A surface that mixes exposed hydrocarbon with both acidic and basic groups asks a binder to cover the nonpolar patches without leaving buried charges unpaired. Such a site, on a type II toxin-antitoxin system RelE/ParE family toxin from an Anaerolineales bacterium, faced an antibody Fv. All structures and binding effects described here were computed, and none was measured.

Target: MKAKILWLESALQDLEALSAKDIDLILRRVDLLSTFSFMGAPMLFDEWEGYRQLICGNQRVIYQVLEDGKIIEIAYIRHTCQHL

Starting Fv: VH: EVQLLESGGGLVQPGGSLRLSCAASGFTFRFAPMSWVRQAPGKGLEWVSAIGYKPSDTYYADSVKGRFTISRDNSKNTLYLQMNSLRDEDTAVYYCAKNSNPYRLSYSDDWGQGTLVTVSS VL: DIQMTQSPSSLSASVGDRVTITCQASQDIGYSLNWYQQRPGKAPKLLIFEADNLETGVPSRFSGSGSGTDFTFTISSLQPEDIATYYCQQSDNNPLTFGQGTKLEIK

Here is the predicted structure of the unmutated complex.
């Protein structure tokens, strides 16, 4: 069974600001989350409870695994040097 | 709510041309791969063409290669199908469909209501 | 091209019946098989994606199974609103191809 990938508007706006190379890498890596939902690491801050991060080059993709693993919700993309 | 609205269908003679449009709203069009799927009267579904999030990533069924051109205008959230050298067998309802996998073509999770193209001598 | 063969081409069943439709691919397509419903005069609607995943908002009486070349679509208890033509569609390789459809009617 594969999870459905749902992109929030915020994440798509973040994605649009990136280079074509970064966009392609992120889309390819996020596609893997449909099968390997927990490959990203848990976020450590309390306000990010339940969120995970997937590192894609210099970018981190912030996402949640919802509905018992049926849905992967892509919420934000942040540069790895950016304070969260 | 995702909405896809096709237009530009009509009656045309064999050898003629039509341009179909699909106005999209309720999602970020820029990153959604898009497809055209047609259905001849009383017949099943036939995939016609698709375009990736990169406008240069275009795909065509053999039956339409060289005659049809898919394109997208991301500033207008609009998908197009330019149909040239139309034949009787191109008569169908043409559906605009949104694909769910930005990385590769996959299943279509939202569909328009279709626009009828009739090619008749 | 990958040929998709649906069986049966049509069927009639009573409300409450278990309905099974099969789809066979001409080559191994893994799990890349999707099911659509098309009610008379309406656009197709996605029901099942990637063999066995139920699309959001689709009733739980619909299910899919299979992998490789042989796939099954099931309605566990047929309802009057399930009158439609059902299509399988492979998404493993271009061109994307559909089965010929299965017309489902209520007795």
């Amino acid at each position: 069974m594969k999870a459905k990938i749902l992109w929030l508007e915020s994440a798509l706006q973040d994605l649009e600001a990136l280079s074509a190379k970064d966009i392609d890498l992120i889309l390819r890596r996020v596609d893997l989350l449909s099968t390997f939902s927990f490959m990203g690491a848990p976020m450590l801050f309390d306000e990010w409870e339940g969120y995970r991060q997937l590192i894609c080059g210099n970018q981190r993709v912030i996402y949640q695994v919802l509905e018992d693993g049926k849905i992967i919700e892509i919420a934000y993309i942040r540069h790895t040097c950016q304070h969260l | 709510e995702v909405q896809l609205l096709e237009s530009g269908g009509g009656l045309v003679q064999p050898g003629g041309s039509l341009r179909l449009s699909c106005a999209a709203s309720g999602f970020t069009f820029r990153f959604a791969p898009m497809s055209w799927v047609r259905q001849a009267p009383g017949k099943g579904l036939e995939w016609v063409s698709a375009i990736g999030y990169k406008p240069s990533d275009t795909y065509y069924a053999d039956s339409v290669k060289g005659r049809f051109t898919i394109s997208r205008d991301n500033s207008k959230n609009t998908l197009y199908l330019q149909m040239n050298s139309l034949r009787d067998e191109d008569t169908a309802v043409y559906y605009c469909a949104k694909n769910s996998n930005p990385y590769r073509l996959s299943y279509s999770d939202d569909w328009g209501q279709g626009t009828l193209v009739t090619v008749s001598s | 091209d990958i040929q998709m063969t649906q069986s049966p081409s049509s069927l009639s069943a009573s409300v409450g019946d278990r309905v099974t439709i099969t789809c066979q691919a001409s080559q191994d397509i893994g799990y890349s098989l999707n099911w659509y419903q098309q009610r008379p005069g309406k656009a197709p609607k996605l029901l099942i994606f990637e063999a066995d995943n139920l699309e959001t908002g689709v009733p739980s009486r619909f299910s899919g199974s299979g992998s490789g070349t042989d796939f099954t679509f099931t309605i566990s208890s047929l309802q009057p609103e399930d009158i439609a033509t059902y299509y399988c569609q492979q998404s493993d390789n271009n061109p994307l191809t559909f089965g010929q459809g299965t017309k489902l009617e209520i007795k």

Numbering runs sequentially along each chain. H: and L: mark the antibody's heavy and light chains, and unprefixed residues belong to the target. Each candidate was made from, and compared with, the best design so far, called the baseline.

The first candidate combined H:R30T + H:Y103F + L:F49M + L:N53Q. H:R30 had rested against E16, H:Y103 against L27, R28 and D31, and L:F49 against K4, while L:N53 touched M1 and hydrogen-bonded to the K2 backbone. It was a poorer predicted binder. No reliable binding mode emerged, so the individual effects remained obscure.

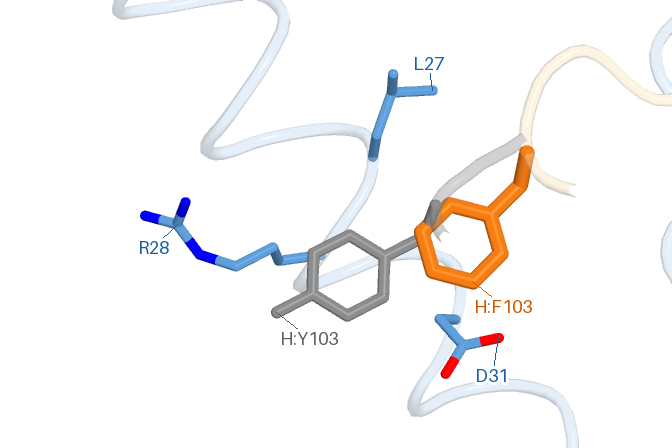
H:Y103F is shown beside L27, R28 and D31, with the old side chain gray, the new one orange and target residues blue. In every panel, a dashed line is a polar contact in that particular model; only those that persist from model to model count as bonds in the text.

H:F31I replaced a CDR-H1 ring that lay across the helical residues L12, L15, E16 and I23. This single substitution gave a far poorer predicted binder, with no dependable placement. Isoleucine is also hydrophobic, so the ring's breadth and flatness probably mattered.

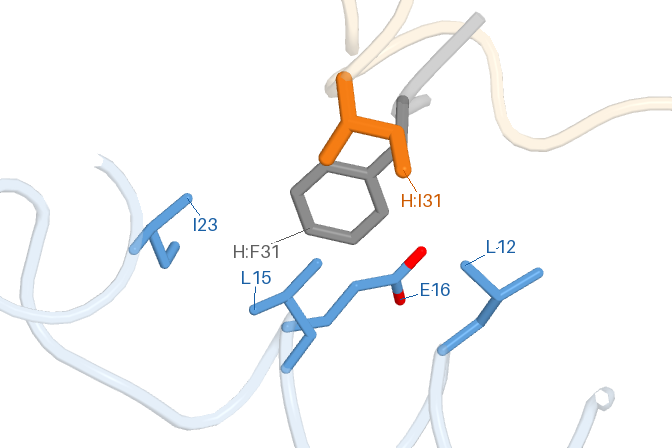
H:F31I appears with L12, L15, E16 and I23.

H:T28R + H:F31S + H:P102V altered the same ring, along with a threonine that hydrogen-bonded to E9 and touched L12, and a proline against L27. The candidate was a much poorer predicted binder, and its docking was uncertain. Small, polar serine plausibly failed to cover the leucines, although the other substitutions may have contributed.

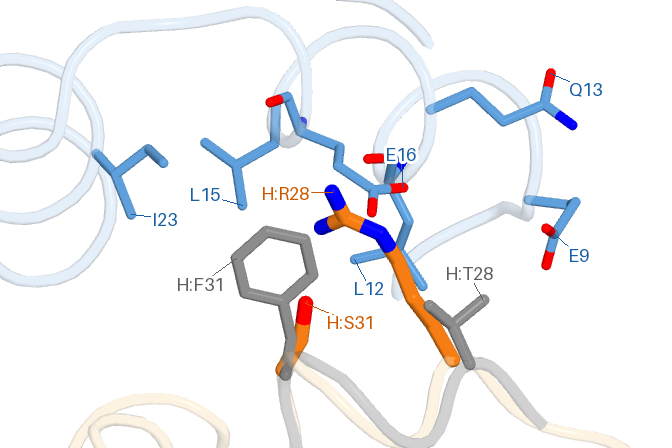
H:T28R and H:F31S are overlaid on the earlier pose near E9, L12, L15, E16 and I23.

H:T28G + H:F31G removed both CDR-H1 side chains that met the stretch from E9 to I23. A far poorer predicted binder resulted, without a well-defined complex. Glycine supplies no side-chain packing and may also have loosened the loop.

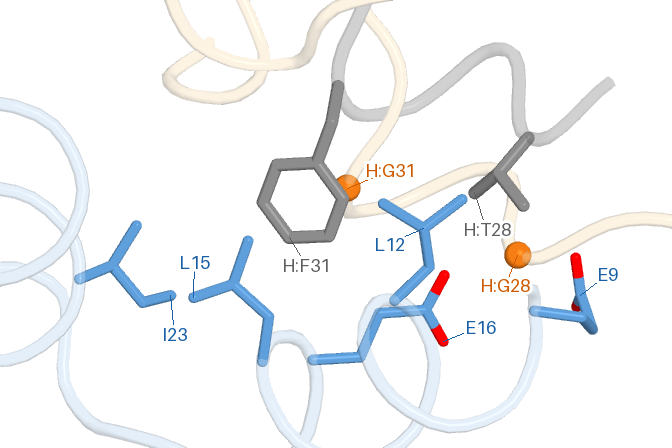
H:F31G and H:T28G are drawn with E9, L12, L15, E16 and I23.

H:T28L + H:Y53W + L:E55L exchanged the hydrogen-bond partners of E9 and D24 and a salt-bridge partner of K4, respectively. This was a poorer predicted binder. H:L28 still touched L12 and H:W53 kept the tyrosine's packing on I23 and L27, but L:L55 only grazed K4. The polar links had vanished, apparently without compensation.

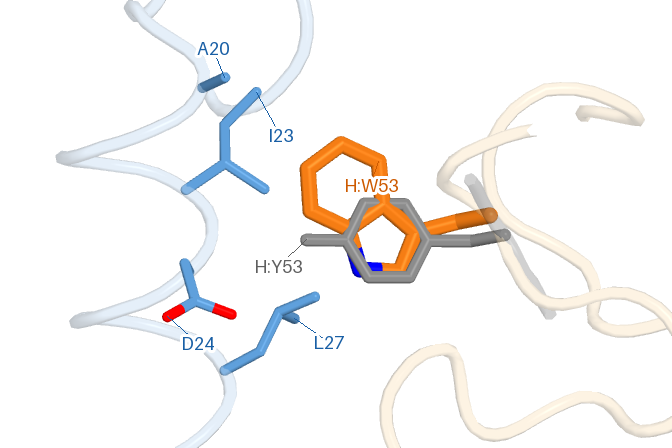
H:Y53W is shown among A20, I23, D24 and L27.

H:F31Y + L:E50L added a hydroxyl to the ring over L12 and L15 and replaced a glutamate that scarcely reached K2. The pair made a much poorer predicted binder that could not be placed with confidence. The hydroxyl may have fitted badly, or the lost negative charge may have mattered near the target's lysines.

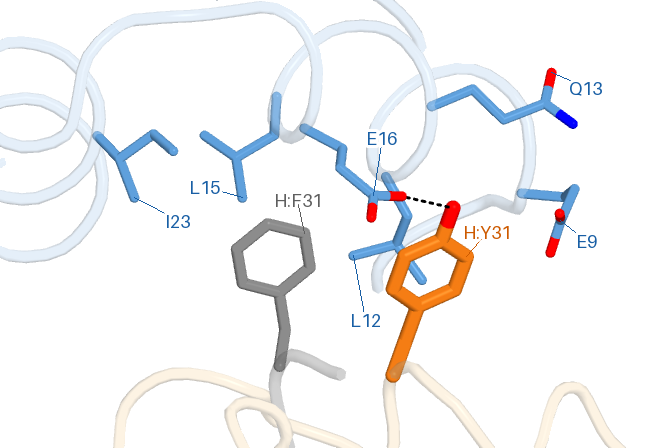
H:F31Y appears near E9, L12, L15, E16 and I23.

In H:Y53W + H:P102L + L:D52S + L:N94T, the heavy-chain positions flanked L27, whereas L:D52 only brushed M1 and L:N94 had no lasting contact. The candidate was a better predicted binder and became the baseline. H:W53 spread over A20, I23, D24 and L27, and H:L102 reached W7 as well as L27. Wider nonpolar coverage was the likely gain, though tryptophan had also featured in an earlier setback and could not be credited alone.

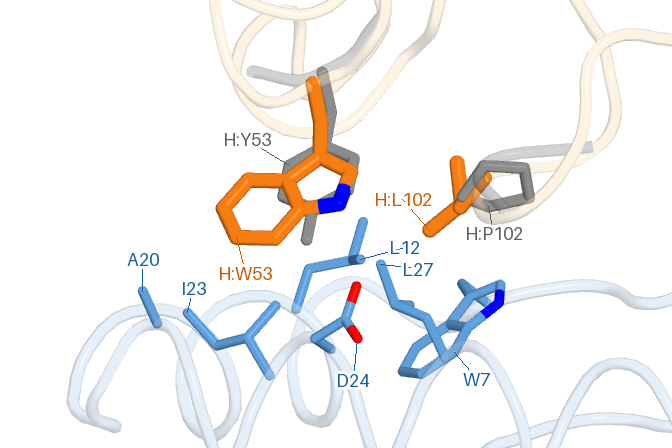
H:Y53W and H:P102L are drawn with W7, L12, A20, I23, D24 and L27.

H:D109E + L:S32D changed CDR-H3 and CDR-L1 residues that made no steady contact with the target. The result, a better predicted binder, was carried forward. Neither new side chain settled on the target, but the antibody shifted. H:F31 gained L12, the H:T28 backbone bonded to E9 and H:S100 to K4, while H:F31 and H:W53 left I23. Added negative charge may have suited the basic N-terminus, but no direct contact explained the gain.

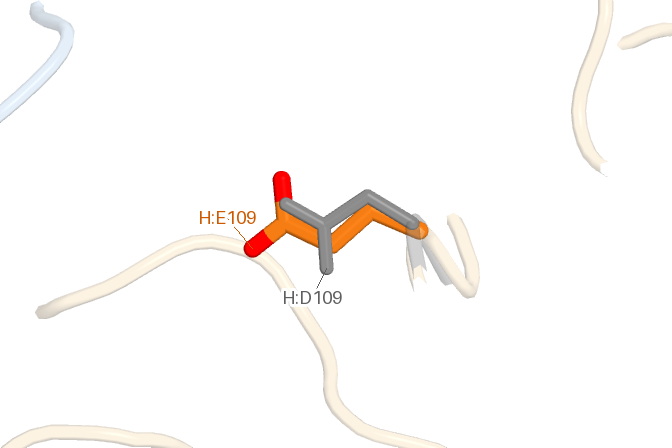
H:D109E is shown with the old binder laid onto the new pose and no target residue close enough to draw.

H:L102D + H:L105I + L:S91D put a charge in place of the leucine on W7 and L27 and altered two positions clear of the target. This candidate was a far poorer predicted binder. H:D102 formed a salt bridge with K4, but the antibody moved, and H:S100 and H:Y103 lost their hold on K4 and I5. The ion pair probably could not repay the lost hydrophobic packing.

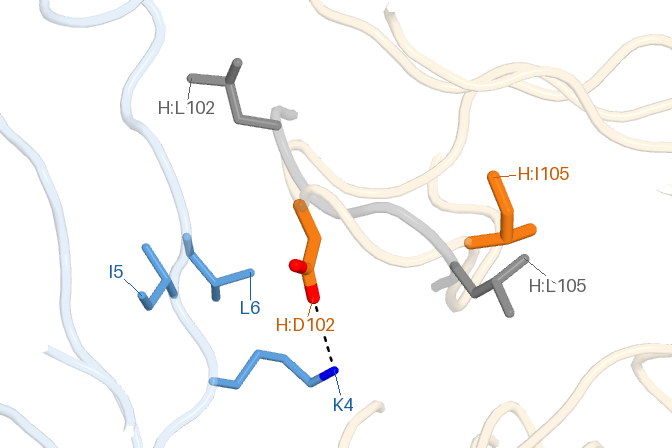
H:L102D and H:L105I appear near K4, I5 and L6, with the old binder laid onto the new pose.

H:F31H + L:N53D changed the ring on L12, L15 and E16 and an asparagine at the fringe of K70 and I71. It yielded a much poorer predicted binder with no convincing orientation. Histidine is flat but smaller and more polar than phenylalanine, a likely mismatch, though its effect was not isolated.

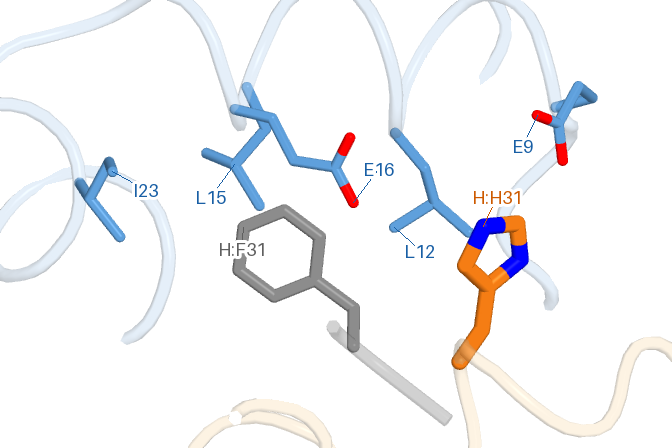
H:F31H is drawn with E9, L12, L15, E16 and I23.

H:F31T + H:S100W + H:Y103R + L:E50F replaced that ring together with several partners of K4: a hydrogen-bonding serine, a tyrosine that also held I5, and a salt-bridging glutamate. The outcome was a far poorer predicted binder, and its position was unresolved. Both the helical patch and the lysine had probably lost suitable partners.

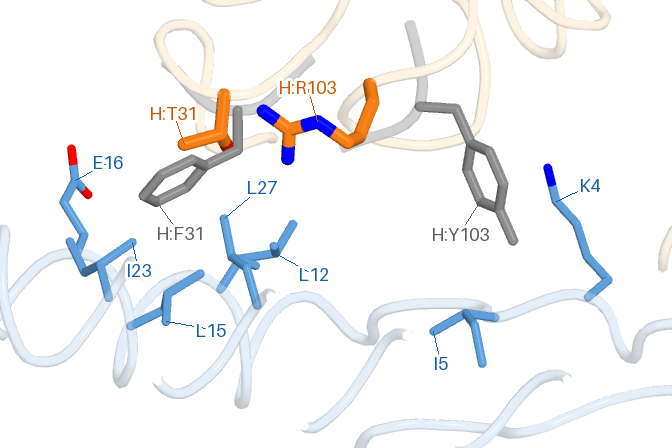
H:Y103R and H:F31T are overlaid on the earlier pose near K4, I5, L12, L15, E16 and I23.

Of the residues changed in H:G52K + L:N53W + L:S91D, only L:N53 approached the target, skimming K70 and I71. A better predicted binder emerged and took over as the baseline. L:W53 packed against M1, A3 and K70, and the other new side chains made no steady contact. The antibody shifted again, returning H:F31 and H:W53 to I23 while giving up the H:F31 contact with L12 and the H:S100 bond to K4. The broad indole was the likeliest contributor, since it could cover methionine and the hydrocarbon stem of lysine, but it was not tested alone.

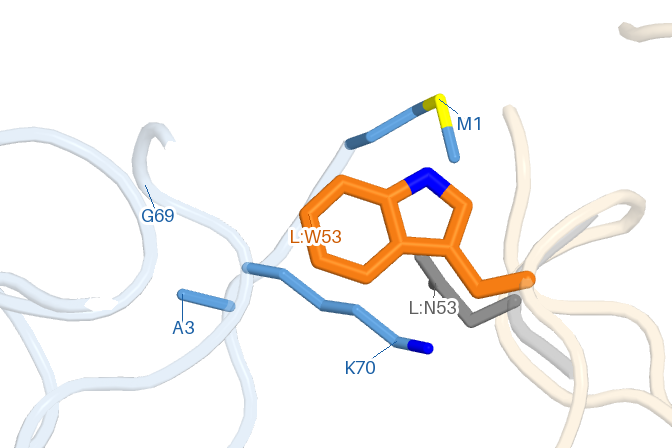
L:N53W appears with M1, A3, G69 and K70, the old binder being laid onto the new pose.

L:Y31W + L:D32F + L:L54M replaced a tyrosine on M1, an aspartate now paired with K2, and a leucine whose backbone bonded to K70. The candidate proved a much poorer predicted binder. L:W31 lay on K2, L:F32 hardly reached it and L:M54 lost contact. The bonds from L:E50 to the K2 backbone and from H:R104 to D31 also disappeared. Aromatic bulk seemed a poor exchange for this polar network.

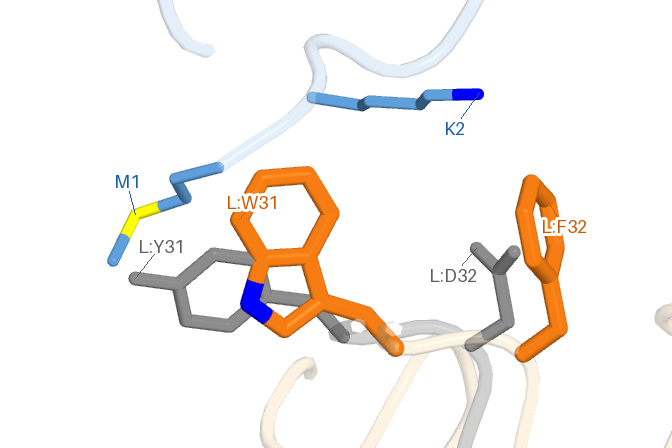
L:Y31W and L:D32F are shown beside M1 and K2.

H:Y103R + H:Y107R replaced one tyrosine that now lay on L27, R28 and D31 and another at the edge of K4. They gave a far poorer predicted binder. H:R103 kept the packing and added a salt bridge to D31, but H:R107 brought positive charge close to K4. The bridges from H:E109 to K4 and L:D32 to K2 were lost, suggesting that repulsion had disturbed this region.

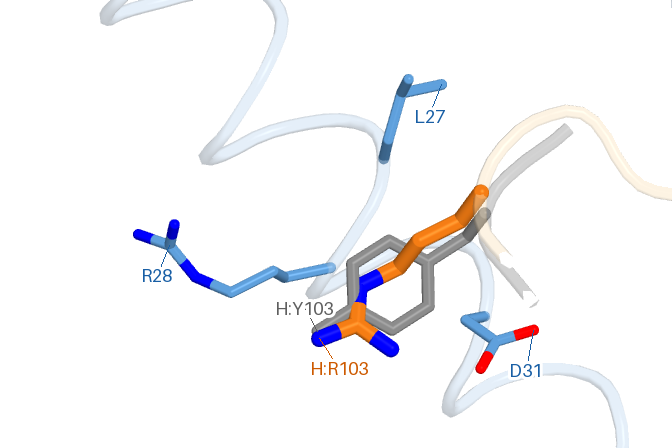
H:Y103R is drawn with L27, R28 and D31.

H:P33I changed a CDR-H1 proline with no steady target contact. This substitution alone produced a better predicted binder and was kept. The isoleucine likewise stayed off the target, but H:Y107 now packed on K4 and L:F49 on K70. The effect was presumably indirect, perhaps through loop shape.

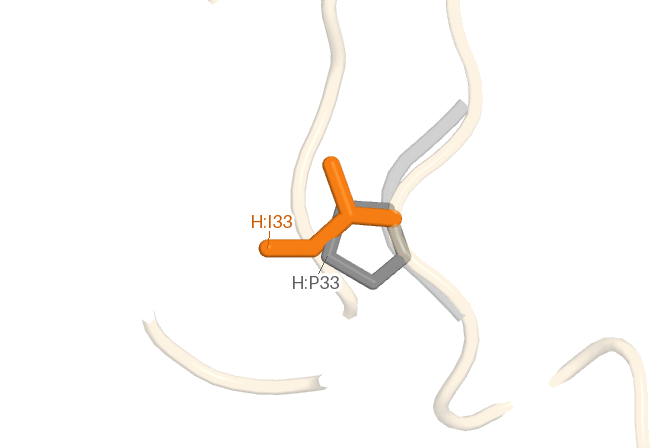
H:P33I is shown with no target residue close enough to draw.

That candidate was the best overall, a far better predicted binder than the starting Fv, with a confidently modelled interface. It carried H:P33I + H:G52K + H:Y53W + H:P102L + H:D109E and L:S32D + L:D52S + L:N53W + L:S91D + L:N94T.

Final Fv: VH: EVQLLESGGGLVQPGGSLRLSCAASGFTFRFAIMSWVRQAPGKGLEWVSAIKWKPSDTYYADSVKGRFTISRDNSKNTLYLQMNSLRDEDTAVYYCAKNSNLYRLSYSEDWGQGTLVTVSS VL: DIQMTQSPSSLSASVGDRVTITCQASQDIGYDLNWYQQRPGKAPKLLIFEASWLETGVPSRFSGSGSGTDFTFTISSLQPEDIATYYCQQDDNTPLTFGQGTKLEIK

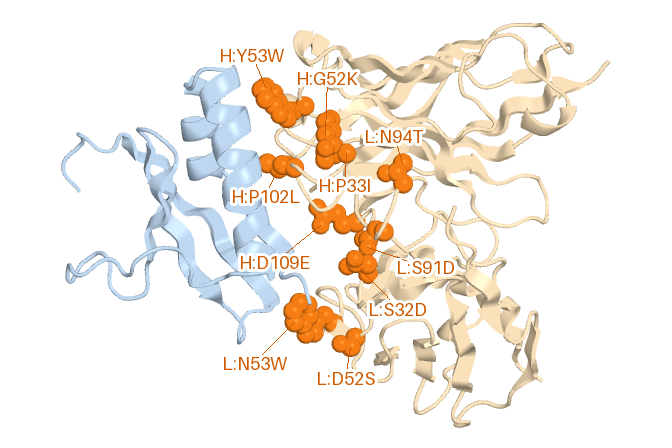
The final complex is shown with the target pale blue, the binder pale orange and the changed side chains as orange spheres.

The predictions favored broad nonpolar side chains on the target's exposed hydrocarbon: phenylalanine at H:31 against L15 and I23, tryptophan at H:53 over A20, I23 and L27, leucine at H:102 between W7 and L27, and tyrosine at H:103 beside L27 and R28. Tryptophan at L:53 covered M1, A3 and K70.

Around this packing, the favored design matched the target's charges. H:R30, H:K54 and H:R104 paired with E16, D24 and D31, and H:T28 hydrogen-bonded to E9. The basic end drew acids, with L:D32 on K2 and both H:E109 and L:E55 on K4.

The predictions argued most consistently against replacing H:F31, since every candidate that did so lost a reliable binding mode. On evidence from combined substitutions, they also disfavored a charge at H:102, positive charge beside K4, and exchanging the acids near K2 and K4 for hydrophobic residues.